Engineer: What is the target, and where does the binder sit?

Analyst: It is a gluconolactonase from Hyphomicrobiales, possibly just one domain. The site is a patch of strands and adjoining loops. Every structure and binding outcome here is computed, not measured.

Engineer: The target sequence is: MTIVRDDGRRIETGEALRTPGPGIAQTASGRVFVVDYGGTGIHEVFDDGRTSLFVDGLSSPVGLTVSPSGDLFSADWGNGAVYRIRLA

The starting minibinder is: SPNYELIAKFPFGATPEEWEELREALIENGDIEKVLDIIIERLKKNGISFNEFISDEDEVDAFRAILANIGISEEEFEEALEYIRRKLN

Here is the predicted structure of the unmutated complex.
């Protein structure tokens, strides 16, 4: 799969994502995060295409966004919850 | 060890049924106006003014996270806030 960064650079990853649209966020520092397809987690994606599980234990996260404060936010529809995910 | 924290559970005082209605409107139908109207009705029912809403950082962050599910721009987010402001006043 190909993820296109905000600066136009491309990341080639083997990670299979079922809902890649709003489930991707890039921070101001250039870090990239994706929601896991049909799963319970959020993964960080590195420029070389590697992924690393960053958050687990969610129950149907779909969207992922970065706030002005630099933290990630996700609506976890399965739990009726919104989480702040700290990056620092 | 978890690097995340709960900021809202059923935000805006939504019932589980209203939460499902929000999910369906946003995720299944992409109906942003209906999502905003559901949220506005809850704010009105709970007597929350726009100024109180915008001052509650957790509620605003929950609102932002919900709209992120359809990938809206920052400009669209500001327009959504303006829509809520008009309807609550």
């Amino acid at each position: 799969m190909t993820i296109v960064r905000d600066d136009g650079r491309r990341i080639e990853t083997g990670e299979a994502l079922r809902t890649p649209g709003p489930g991707i966020a890039q921070t101001a520092s250039g870090r990239v995060f994706v929601v896991d397809y049909g799963g319970t987690g959020i993964h960080e994606v590195f420029d070389d295409g590697r992924t690393s599980l960053f958050v687990d234990g969610l129950s149907s996260p779909v969207g992922l966004t970065v706030s002005p404060s630099g933290d990630l936010f996700s609506a976890d529809w399965g739990n009726g919850a919104v989480y702040r995910i700290r990056l620092a | 060890s978890p690097n995340y924290e709960l900021i809202a559970k059923f935000p805006f005082g939504a019932t589980p049924e209203e939460w499902e209605e929000l999910r369906e409107a946003l995720i299944e139908n992409g109906d942003i106006e209906k999502v905003l109207d559901i949220i506005i009705e809850r704010l009105k029912k709970n007597g929350i003014s726009f100024n109180e809403f915008i001052s509650d950082e957790d509620e605003v962050d929950a609102f932002r996270a919900i709209l992120a599910n359809i990938g809206i721009s920052e400009e669209e987010f500001e327009e959504a806030l303006e829509y809520i402001r008009r309807k609550l006043n």

How do they meet?

Analyst: The binder's N-terminal loop runs along a target strand, helix 1 covers the target's Trp77, and helix 4 lies across the strands.

Engineer: The first round swaps the binder's glutamate 5 to aspartate, alanine 8 to threonine and proline 11 to glutamate. What happens?

Analyst: Predicted binding is essentially unchanged. Asp5 loses the loop's salt bridges to the target's Arg84 and Arg86, and Thr8 its backbone hydrogen bond to Val82. Glu11 has no steady partner. New helix 4 packing may compensate, but the starting sequence remains the working design.

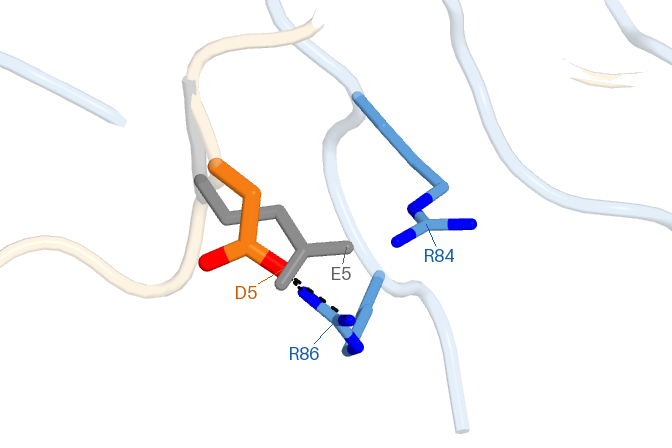
Glutamate 5 to aspartate beside the target's Arg84 and Arg86, with the old side chain gray, the new orange and target residues blue. Each close-up shows one of several predicted models, with close polar atoms joined by dashes; some don't hold up in repeat predictions, and the text doesn't count them.

Engineer: What about phenylalanine 10 to histidine, arginine 23 to leucine and alanine 65 to arginine?

Analyst: That is far less likely to bind, by the model, which cannot place it reliably. The original residues touch the target's Gly80, Trp77 and Phe73, respectively. Arginine may not fit where alanine does, though any swap could contribute.

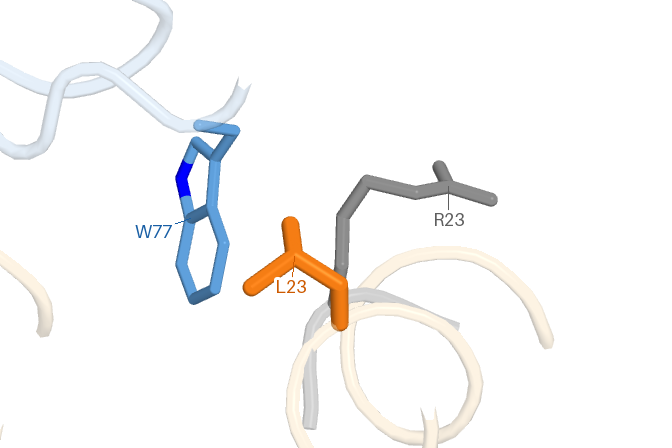
Arginine 23 to leucine, laid onto the earlier pose, near the target's Trp77.

Engineer: And tyrosine 4 to methionine with alanine 65 to leucine?

Analyst: Predicted binding is much worse, again without a trustworthy pose. The swaps remove a loop ring resting on the target's Val55, Leu58, Tyr83 and Ile85, and enlarge the side chain facing its Phe73. Either could matter.

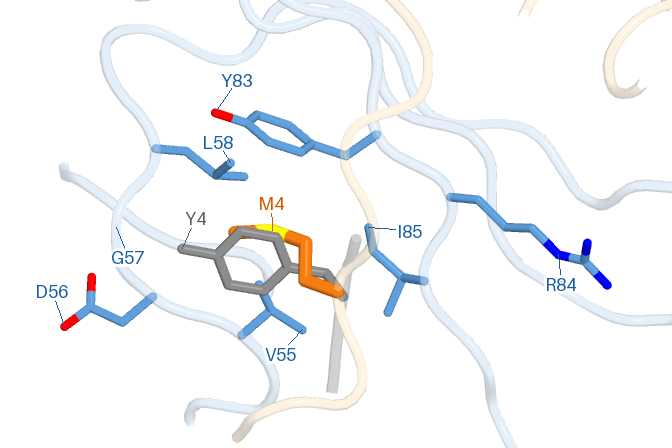
Tyrosine 4 to methionine by the target's Val55, Leu58, Tyr83 and Ile85.

Engineer: Next, phenylalanine 10 to tyrosine and aspartate 61 to tyrosine?

Analyst: This is predicted to bind better and becomes the working design. On helix 4, Asp61 touches the target's Phe73 and pairs with its Arg84. Tyr61 gives up that salt bridge but spreads across Val66, Ser67, Pro68 and Phe73, a surface that plausibly suits a broad ring. Position 10 shifts from the target's Gly80 to Ala81, so the credit cannot be separated.

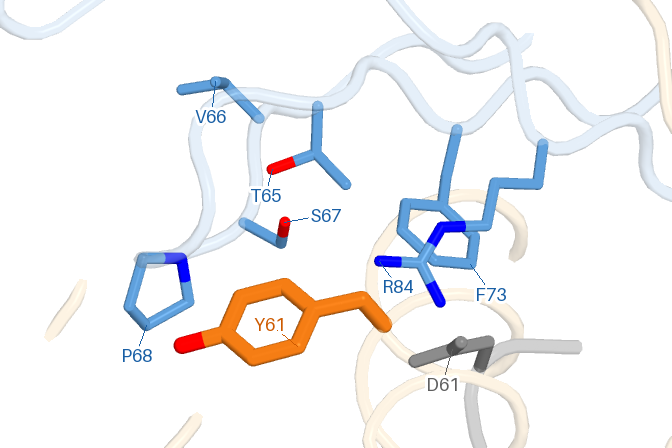
Aspartate 61 to tyrosine among the target's Val66, Ser67, Pro68, Phe73 and Arg84.

Engineer: Then alanine 8 to serine, tryptophan 19 to methionine and asparagine 69 to serine?

Analyst: Binding becomes more likely, by the model, and all three carry forward. In the preceding design, Asn69 on helix 4 only rests against the target's Val62. Serine's short hydroxyl side chain adds hydrogen bonds to Trp77 and the Gly63 backbone, which may help. Position 19 trades the target's Trp77 and Val82 for Gly80, while position 8 leaves its Tyr83.

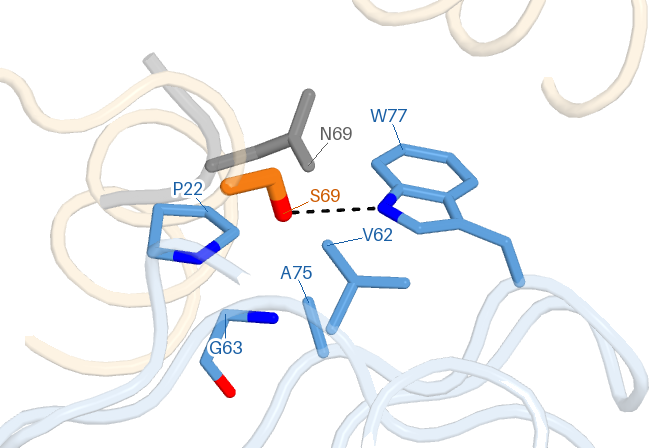
Asparagine 69 to serine near the target's Val62, Gly63 and Trp77.

Engineer: How do proline 11 to arginine and isoleucine 66 to methionine fare?

Analyst: The pair is predicted to bind far worse. Position 11 has no steady contact either way. Ile66, on helix 4, nestles against the target's Trp77 and Val82, whereas methionine only grazes Ala75 and Val82. Helix 1 also loses some packing on that tryptophan.

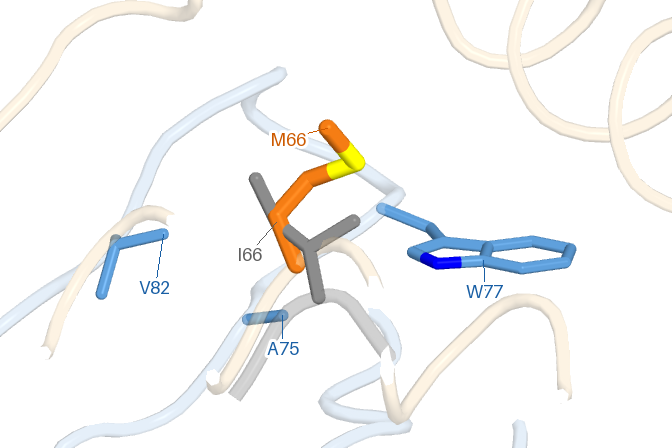
Isoleucine 66 to methionine by the target's Ala75, Trp77 and Val82.

Engineer: Isoleucine 27 to phenylalanine and aspartate 58 to asparagine?

Analyst: The model rates binding about equally likely, so the working design stays. Phe27, on helix 1, keeps the target's Trp77 and adds Val62. Neutral Asn58 replaces a salt bridge to the target's Arg84 with a hydrogen bond. The effects may be small or may cancel.

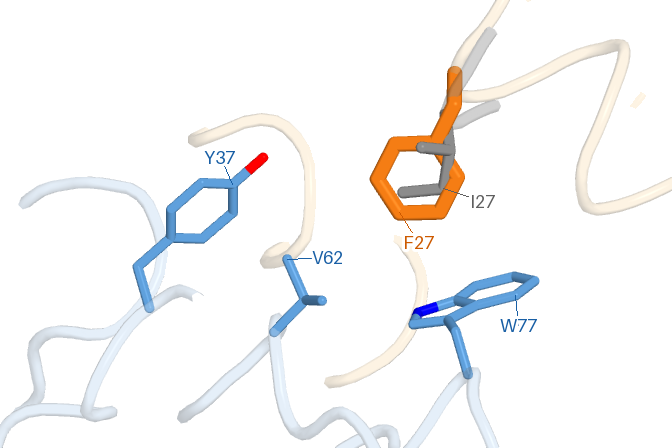
Isoleucine 27 to phenylalanine near the target's Val62 and Trp77.

Engineer: What of arginine 23 to aspartate and isoleucine 27 to valine?

Analyst: Binding is less likely, by the model. Asp23 still touches the target's Trp77, but the shorter Val27 no longer does. Aspartate also lacks arginine's long chain and positive charge, both suited to aromatic rings, so that tryptophan is probably less well covered.

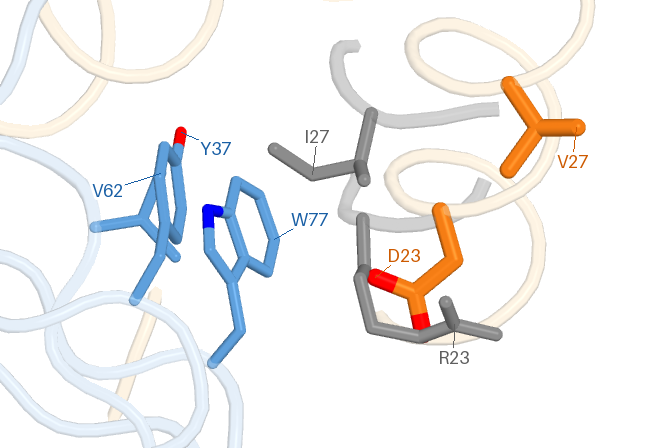
Arginine 23 to aspartate and isoleucine 27 to valine near the target's Trp77.

Engineer: Proline 2 to leucine with isoleucine 66 to methionine?

Analyst: Predicted binding falls sharply, and the contacts don't explain it. Position 2 stays clear of the target, and Met66 keeps isoleucine's partners, Trp77 and Val82. The recurrence of methionine hints that a compact, branched side chain fits better.

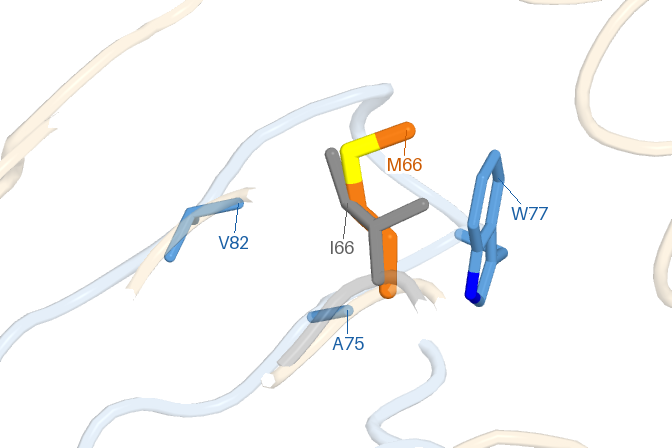
Isoleucine 66 to methionine beside the target's Trp77 and Val82.

Engineer: Arginine 23 to tyrosine and glutamate 57 to serine?

Analyst: This variant is much less likely to bind, by the model. Tyr23 still meets the target's Trp77. On helix 4, Glu57 hydrogen bonds to the target's Ser67 and Ser69 and forms a salt bridge with its Arg84. Serine, short and uncharged, loses all of that, a plausible cause.

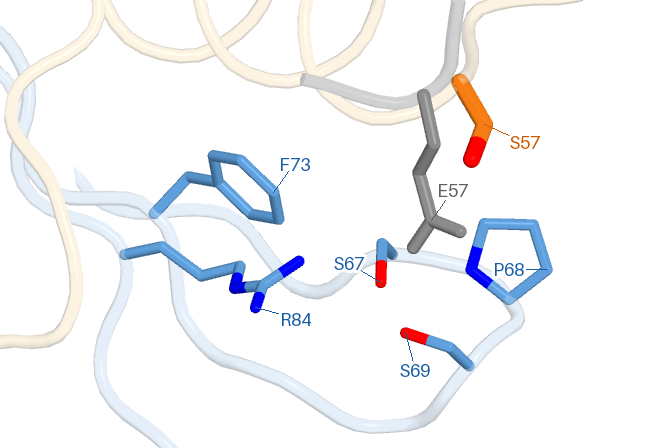
Glutamate 57 to serine near the target's Ser67, Ser69 and Arg84.

Engineer: And glutamate 5 to histidine with glutamate 57 to alanine?

Analyst: It is predicted to bind worse. Position 5 exchanges packing on the target's Arg86 for a backbone hydrogen bond to it. Ala57, like serine, loses glutamate's polar network, again suggesting that reach and charge matter there.

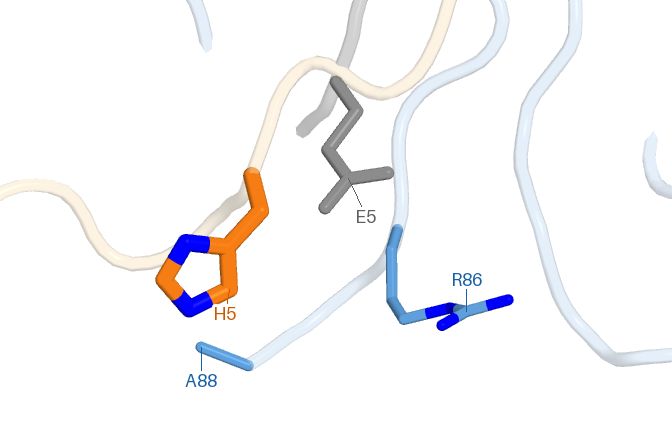
Glutamate 5 to histidine by the target's Arg86, with the old binder laid onto the new pose.

Engineer: Isoleucine 27 to phenylalanine, asparagine 51 to aspartate and alanine 62 to threonine?

Analyst: Predicted binding holds level, and none is kept. Phe27 again adds the target's Val62, Thr62 keeps alanine's contact with Val82, and position 51 on helix 3 has no steady partner. Extra contact need not improve a prediction.

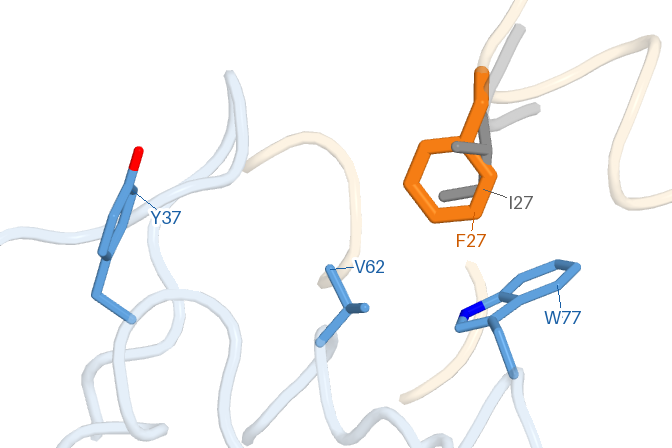
Isoleucine 27 to phenylalanine beside the target's Tyr37, Val62 and Trp77.

Engineer: Leucine 6 to asparagine, proline 11 to arginine and aspartate 58 to asparagine?

Analyst: By the model, these make binding less likely. Asn6 still touches the target's Tyr83, but a polar amide may suit that ring less than leucine does. Arg11 finds no partner, and Asn58 again trades its salt bridge to the target's Arg84 for a hydrogen bond.

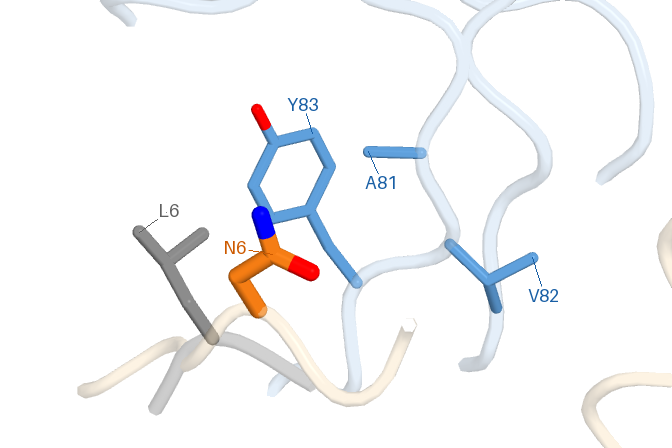
Leucine 6 to asparagine next to the target's Tyr83.

Engineer: Arginine 64 to alanine, alanine 65 to arginine and alanine 68 to leucine?

Analyst: The result is predicted to bind far worse, with no dependable pose. In the working design, Arg64 rests on the target's Thr65, Ala65 on its Phe73 and Ser74, and Ala68 on its Gly63. Enlarging the alanines probably stops helix 4 lying flat.

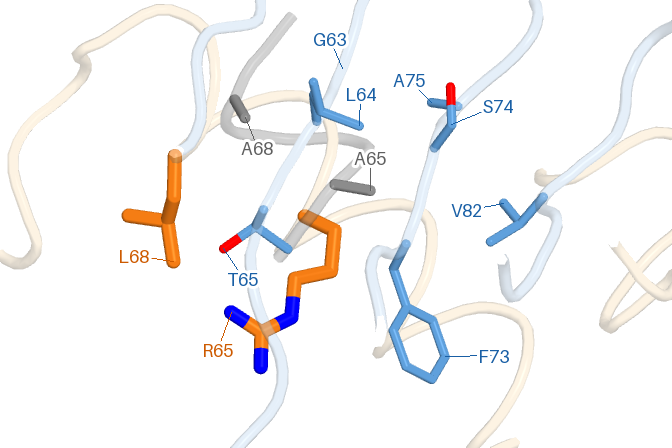
Alanine 65 to arginine and alanine 68 to leucine over the target's Gly63, Phe73 and Ser74.

Engineer: Asparagine 3 to phenylalanine and tyrosine 4 to glutamate?

Analyst: Predicted binding worsens. Phe3 packs against the target's Phe54 and Val55, where asparagine makes little contact. Glu4, however, loses tyrosine's hold on Val55 and Ile85, a nonpolar patch likely to suit a charge poorly.

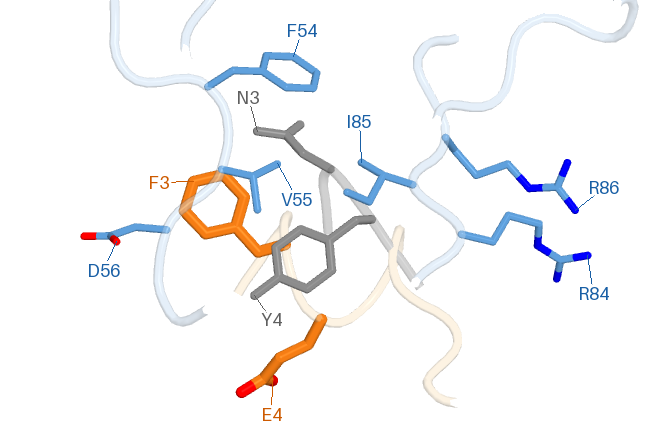
Asparagine 3 to phenylalanine and tyrosine 4 to glutamate by the target's Phe54, Val55 and Ile85.

Engineer: Leucine 22 to alanine and arginine 23 to tyrosine?

Analyst: Binding is less likely, by the model. Both helix 1 positions lose the target's Trp77. Alanine is presumably too short, and since tyrosine reaches that ring in an earlier round, Leu22 may help hold the helix there.

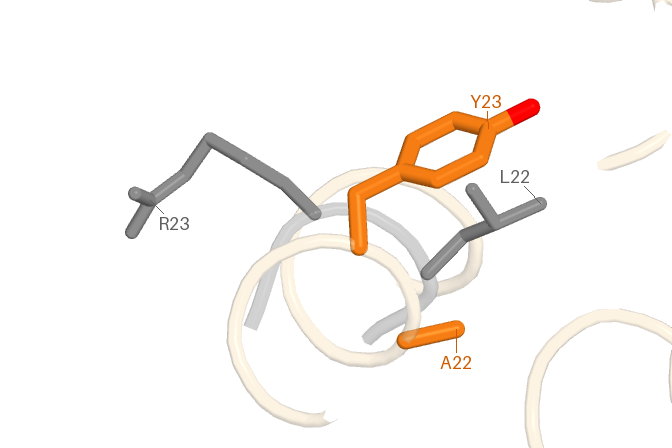
Leucine 22 to alanine and arginine 23 to tyrosine, with the old binder laid onto the new pose.

Engineer: Leucine 6 to asparagine, proline 11 to arginine and isoleucine 66 to methionine?

Analyst: This is predicted to bind much worse. Asn6 keeps the target's Tyr83 and Arg11 remains unpaired, but the pose shifts and Met66 leaves Trp77 and Val82, only brushing Ala75. Methionine is again suspect, though never tried alone.

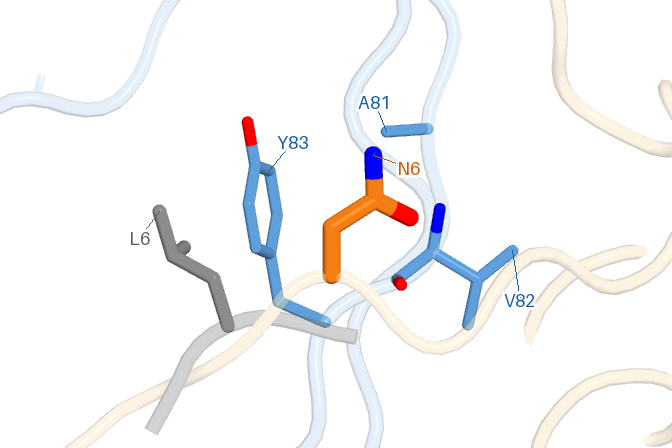
Leucine 6 to asparagine by the target's Ala81, Val82 and Tyr83.

Engineer: Which design is best overall?

Analyst: The working design from round five, with Ser8, Tyr10, Met19, Tyr61 and Ser69. It is predicted to bind far better than the start, with a confidently modelled interface.

Its sequence is: SPNYELISKYPFGATPEEMEELREALIENGDIEKVLDIIIERLKKNGISFNEFISDEDEVYAFRAILASIGISEEEFEEALEYIRRKLN

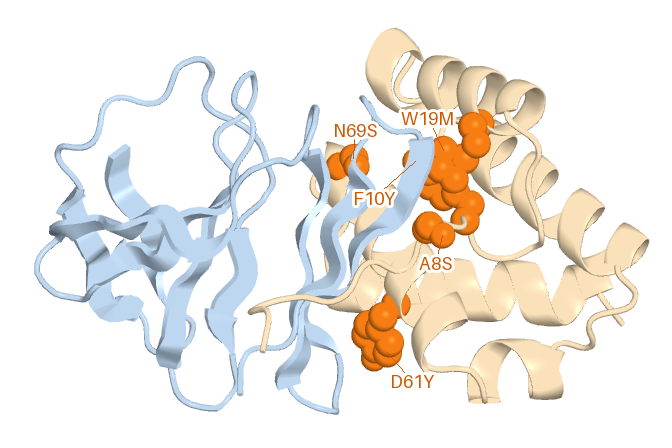
The final complex, with the target pale blue, the binder pale orange and side chains that differ from the start as orange spheres.

Engineer: What does this target want from a binder?

Analyst: With the caution that swaps come in groups, the predictions favor a close-lying helix 4. That means long, acidic Glu57 for the target's serines and Arg84, aromatic Tyr61 by its Pro68 and Phe73, small alanines at binder positions 65 and 68, and serine at 69 for hydrogen bonding. They favor surrounding the target's Trp77 with the binder's Leu22, Arg23, branched Ile66 and isoleucine or phenylalanine at 27. In the binder's loop, Tyr4 and Leu6 supply hydrophobic packing. They disfavor bulk at binder position 65, methionine at 66, short side chains at 22 or 57, and replacing Tyr4 or Arg23 with any residue tried.